The target is the PINIT domain of the mouse E3 SUMO-protein ligase PIAS4: LGRLPTKTLKPEVRLVKLPFFNMLDELLKPTELVPQSAEKLQESPCIFALTPRQVEMIRNSRELQPGVKAVQVVLRICYSDTSCPQEDQYPPNIAVKVNHSYCSVPGYYPSNKPGVEPKRPCRPINLTHLMYLSSATNRITVTWGNYGKSYSVALYLVRQL

The starting design is a 77-residue minibinder: SSYEEIYEEAKRKMLKIIEQGGNPVVVIKEIYDREKEEGLNPEIFKKAIDEVIEEVKDKAPYDYEEMKYIVELLLSQ

Predicted starting complex, target first:
Amino acid sequence: LGRLPTKTLKPEVRLVKLPFFNMLDELLKPTELVPQSAEKLQESPCIFALTPRQVEMIRNSRELQPGVKAVQVVLRICYSDTSCPQEDQYPPNIAVKVNHSYCSVPGYYPSNKPGVEPKRPCRPINLTHLMYLSSATNRITVTWGNYGKSYSVALYLVRQL
Amino acid sequence: SSYEEIYEEAKRKMLKIIEQGGNPVVVIKEIYDREKEEGLNPEIFKKAIDEVIEEVKDKAPYDYEEMKYIVELLLSQ
């Protein structure tokens, strides 16, 4: 006890477990979006490639609806708060580009309850249909607004139940 | 691209994404990136995009402020 340096490992950002998905692989552990410039609007790249096994898992999975495979690559975004598991939360001005195409990201929806402000339903973003399903490198570029809150991104291979 | 080309593309794409429950901001960013690569005319871009934003605001009222703001942020770079 105490034989190794006792410097604490930095607490890691953790995302809440998604209901109705099975986690298959972690492709990118939660990673903080770090401002690259003094501008408010930032771009953060993420680069990864799928293994042949992961590609096969996607290709062999059933279609939930035309063009949507049950095994998916999803982007999750959350606050970089390490004190408890985090739900998906998007930064302001979010735009997600996969290779050469932008993904749809949910807009703000009105609340049916009086006095409750509209909220964006922040959920995992399915990137699969824009990815190269091969050993080729995929590039994800996250555009985000830096207004003081820290966000992290993570990539998972999941099966939607 | 001309004013008309930007206007028509933005309107079509924003209306489609709004109908699907998506955030129309991504359309603005997508068009900006293409125009930047091809030679951005900031006055034409702003005029066309701002006009589309005003035209669609009643269909995506809670995204309105974000749409207006990203135009300002993009053009201030």

The site on the target combines strand residues, including Leu41, Ala95, Lys97 and Thr143, with loops carrying Asn93, the stretch from Tyr102 to Tyr109, Pro118, Arg120 and Tyr147. The binder meets it mainly through helices 2 and 4 and the loop before helix 2. All structures and effects on binding here are computed by a predictive model, not measured. Each variant is made from, and compared with, the best design so far, called the parent.

The first replacement is D63E in helix 4, where Asp63 touches target Tyr108 and hydrogen-bonds to its backbone. In the computation, D63E is predicted to leave binding about unchanged, so the parent stays. Glu63 makes the same contacts, suggesting that either acid can reach this backbone.

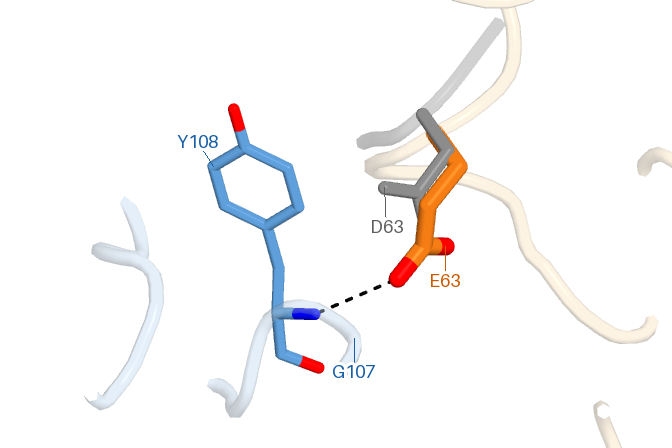
D63E beside target Gly107 and Tyr108, with the old side chain gray, the new one orange and target residues blue. Only one of the repeated predictions is pictured each time, with dashes for its possible hydrogen bonds; the text follows the consensus of the predictions, so the two can differ.

Next come K29Y, I70L and L73F together. Lys29 in helix 2 forms a salt bridge with target Glu43 and lies against Ala95, Tyr102 and Thr143. In helix 4, Ile70 grazes target Leu41 and Asn93, while Leu73 meets target Lys40 and Leu41. The predicted affinity trails the parent's by a wide margin. Tyr29 loses the salt bridge, Leu70 leaves Asn93, and Phe73 leaves Lys40; any of these losses could contribute.

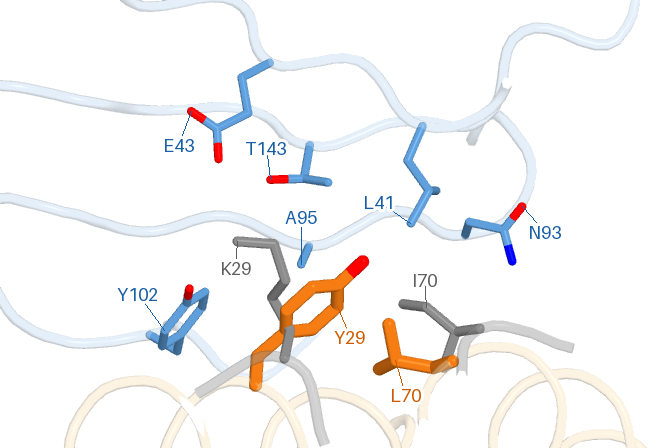
K29Y and I70L among target Leu41, Glu43, Asn93, Ala95, Tyr102 and Thr143.

Y62I replaces a helix 4 tyrosine that rests against target Tyr108, Pro110 and Pro118. Following this replacement, the binder is expected to bind far less tightly. It can no longer be placed reliably on the target, so new contacts cannot be read. A β-branched side chain may suit this helical position poorly.

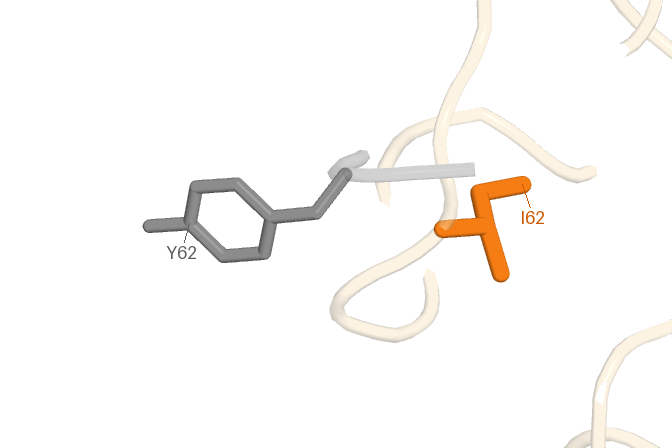
Y62I, with the parent laid onto the variant's pose.

I44E puts an acid in helix 3, where Ile44 has no lasting contact with the target. Relative to the parent, it strengthens the modelled association and is carried forward. Glu44 makes no steady contact either, so the interface does not explain the gain.

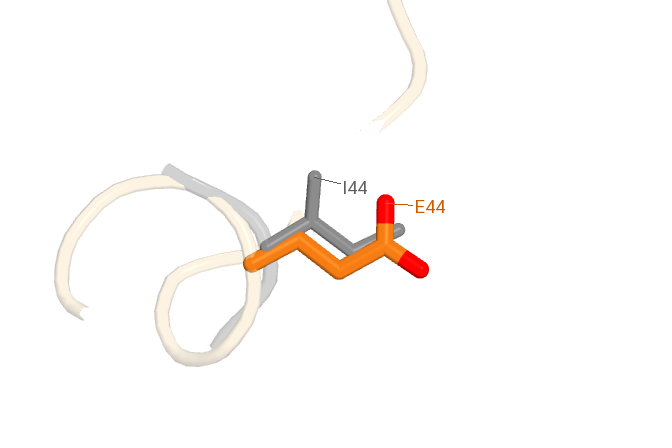
I44E, with no target residue near enough to draw.

N23F and V25Y introduce two aromatic rings. The binder's loop residue Asn23 shares a backbone hydrogen bond with target Val105 and touches Gly107, while Val25 in helix 2 brushes target Ile94. In short, the prediction is probably worse binding, and the parent stays. Phe23 keeps the backbone bond and reaches target Ile94 and Arg120; Tyr25 lies along target Asn93 to Ala95. Helix 4 loses some contacts while gaining others, so the rings may shift how the binder sits.

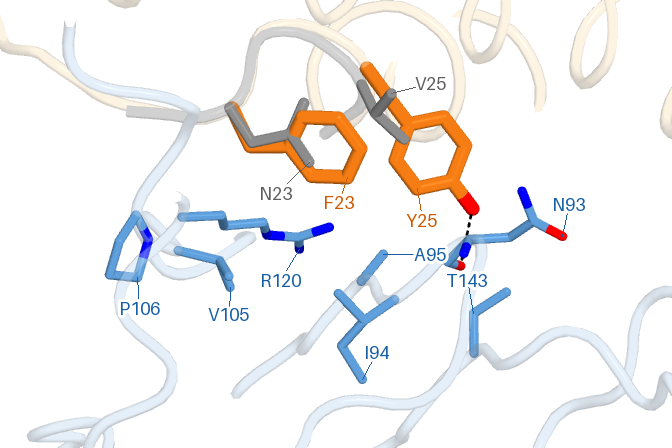
N23F and V25Y near target Asn93, Ile94, Ala95, Val105 and Arg120.

Now pair K29Y with D63E. The parent's Lys29 still bridges to target Glu43, and its Asp63 bonds to the backbone of target Tyr108. The pair is predicted to strengthen binding, and both replacements are kept. Tyr29 lies against target Ala95, Tyr102 and Thr143 and hydrogen-bonds to the Asn93 backbone. Glu63 adds packing against target Tyr108, and binder Asp33 gains a salt bridge with target Lys97. The tyrosine's hydrogen bond, absent from the earlier K29Y variant, plausibly helps, though neither replacement is tested alone in this parent.

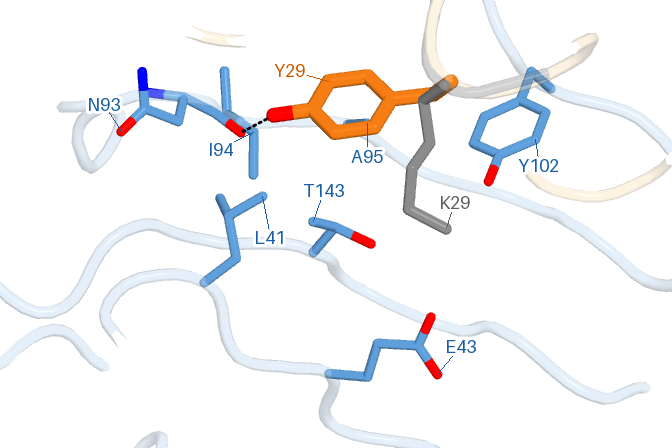
K29Y among target Glu43, Asn93, Ala95, Tyr102 and Thr143.

The next variant combines S1G, V25I and Y69D. The parent's Ser1 and Val25 make no consistent target contact, whereas its Tyr69 touches and hydrogen-bonds to target Tyr147. The computed affinity exceeds the parent's, and all three replacements are carried forward. Ile25 now reaches target Asn93, while Gly1 and Asp69 hold no steady contact. The added methyl group at position 25 may improve the fit, but its share of the gain is unknown.

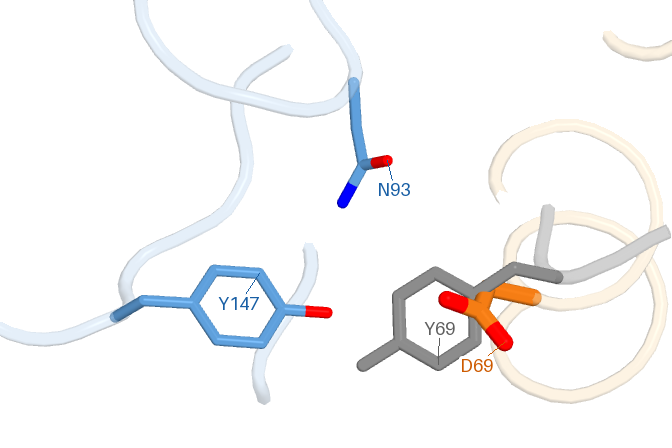
Y69D with target Asn93 and Tyr147.

N23K changes the loop residue whose backbone bonds to target Val105. With it, the binder is expected to hold slightly less tightly. Lys23 keeps that bond and spreads over target Ile94 and Val105 to Gly107, but binder Glu63 loses its packing against Tyr108. A positive charge near target Arg120 may carry a small cost.

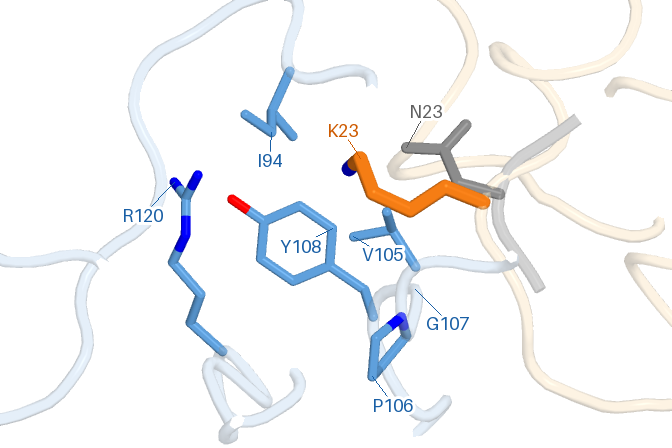
N23K beside target Ile94, Val105 to Tyr108, and Arg120.

I70L, now alone, moves the branch point of a side chain that sits against target Asn93. Relative to the parent, it weakens the predicted association. Leu70 meets target Leu41 instead, and binder Ile25 also loses Asn93. Leucine's shape seems to disturb the neighboring packing.

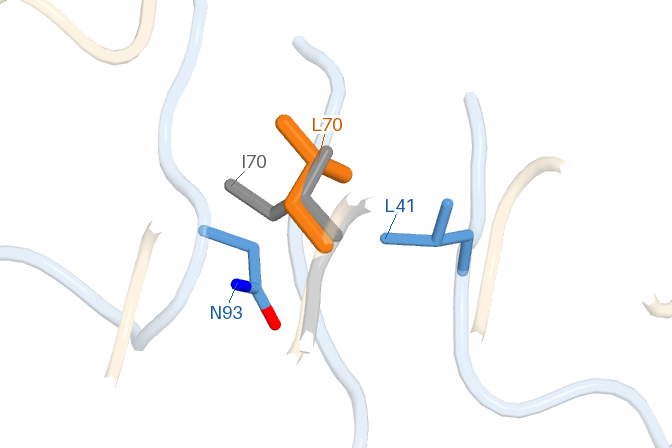
I70L with target Leu41 and Asn93.

Consider G21Q, V26M and E66I together. Gly21 shares a backbone hydrogen bond with target Gly107, Val26 skims target Tyr102 and Cys103, and Glu66 bonds to the backbone of target Asn93. The prediction, in brief, is much worse binding. Gln21 keeps its bond and reaches target Tyr109 and Arg120, and Met26 makes fuller contact, but the Ile66 side chain cannot hydrogen-bond. Binder Tyr62 and Glu63 also lose packing against target Tyr108. These losses may outweigh the additions.

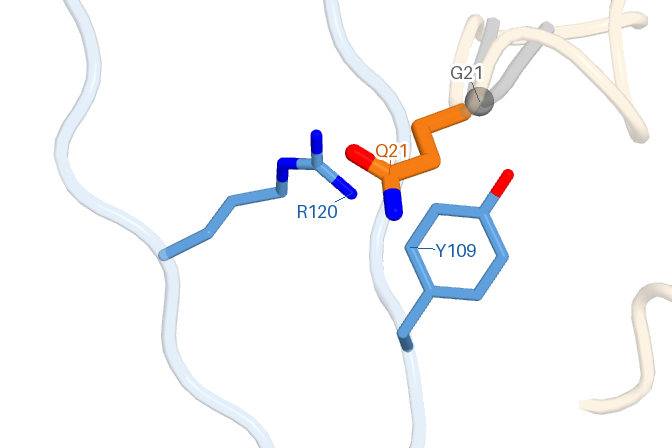
G21Q with target Tyr109 and Arg120.

Another variant carries G22V, N23Y and D33M. Gly22 lightly touches target Ser104 to Gly107, Asn23 bonds to target Val105, and Asp33 has a salt bridge to target Lys97 and a hydrogen bond to Tyr102. The combination is predicted to weaken binding. Val22 and Tyr23 add loop contacts, but Met33 gives up both polar interactions, a plausible cause that this variant does not isolate.

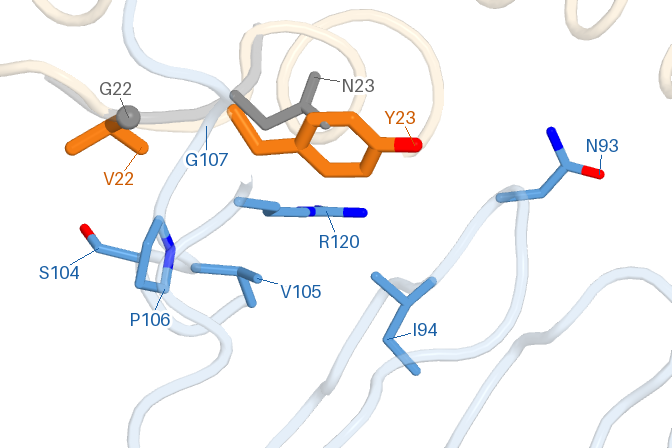
N23Y and G22V near target Ile94, Ser104 to Gly107, and Arg120.

N23M places a flexible, uncharged side chain on the residue bonded to target Val105. The modelled affinity roughly equals that of the parent, which is retained. Met23 keeps the backbone bond and touches a broad target patch including Tyr90, Ile94 and Arg120. Binder Glu63 loses its hydrogen bond to Tyr108, perhaps cancelling any benefit.

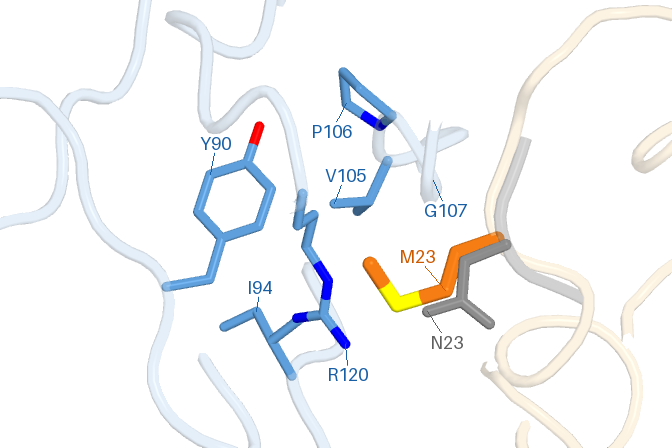
N23M among target Tyr90, Ile94, Val105 to Gly107, and Arg120.

E30F and Y62D replace Glu30, which leans on target Tyr102, and Tyr62, which meets target Tyr108 and Pro118. Following these replacements, the binder is expected to bind about as tightly, and the parent stays. Both new residues keep the same partners. Position 62 therefore seems not to require a ring in this setting, although Phe30 could be masking a cost.

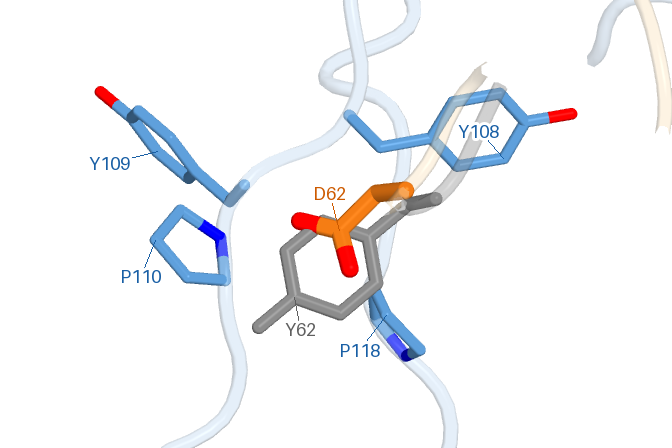
Y62D beside target Tyr108, Tyr109, Pro110 and Pro118.

I25L, I28V and I70G replace three isoleucines. Ile25 and Ile70 touch target Asn93, while Ile28 has no regular target contact. Relative to the parent, the set hardly alters the predicted association and is not kept. Leu25 holds Asn93, Gly70 only grazes it, and binder Tyr29 adds contacts with target Leu41 and Asn93. Since glycine is tolerated here, the earlier cost of Leu70 more likely reflects misplaced bulk than the loss of isoleucine.

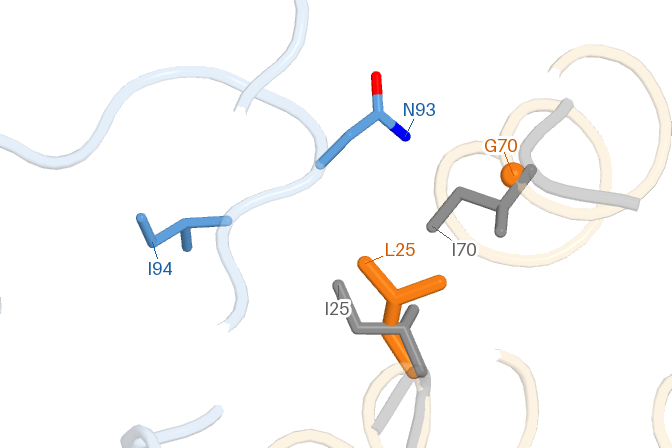
I25L and I70G with target Asn93 and Ile94.

The best design overall carries S1G, V25I, K29Y, I44E, D63E and Y69D. It has a confidently modelled interface and is predicted to bind far better than the start: GSYEEIYEEAKRKMLKIIEQGGNPIVVIYEIYDREKEEGLNPEEFKKAIDEVIEEVKDKAPYEYEEMKDIVELLLSQ

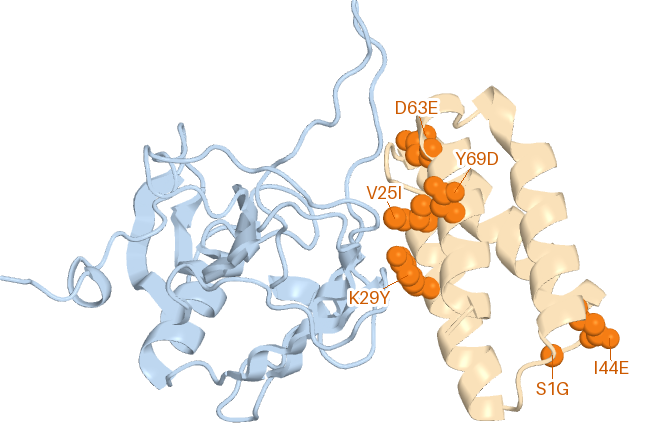
The final complex, with the target pale blue, the binder pale orange and the replaced side chains as orange spheres.

The predictions favor a binder whose loop backbone, at positions 21 and 23, hydrogen-bonds to target Gly107 and Val105. Small residues suffice in this loop: larger ones add contacts, yet no variant carrying them improves. On helix 2, the favored combination is an aliphatic residue at 25 against target Asn93, a tyrosine at 29 covering target Ala95, Tyr102 and Thr143 while bonding to the Asn93 backbone, and an acid at 33 for target Lys97. On helix 4, it is acids at 63 and 66 for the backbones of target Tyr108 and Asn93, with leucines at 73 and 74 against target Leu41. Away from the interface, glutamate is preferred to isoleucine at binder position 44.

The predictions disfavor binder Ile62, Leu70 and, mildly, Lys23. Less certainly, since the evidence comes from combined replacements, they also argue against trading the acids at 33 and 66 for hydrophobic side chains.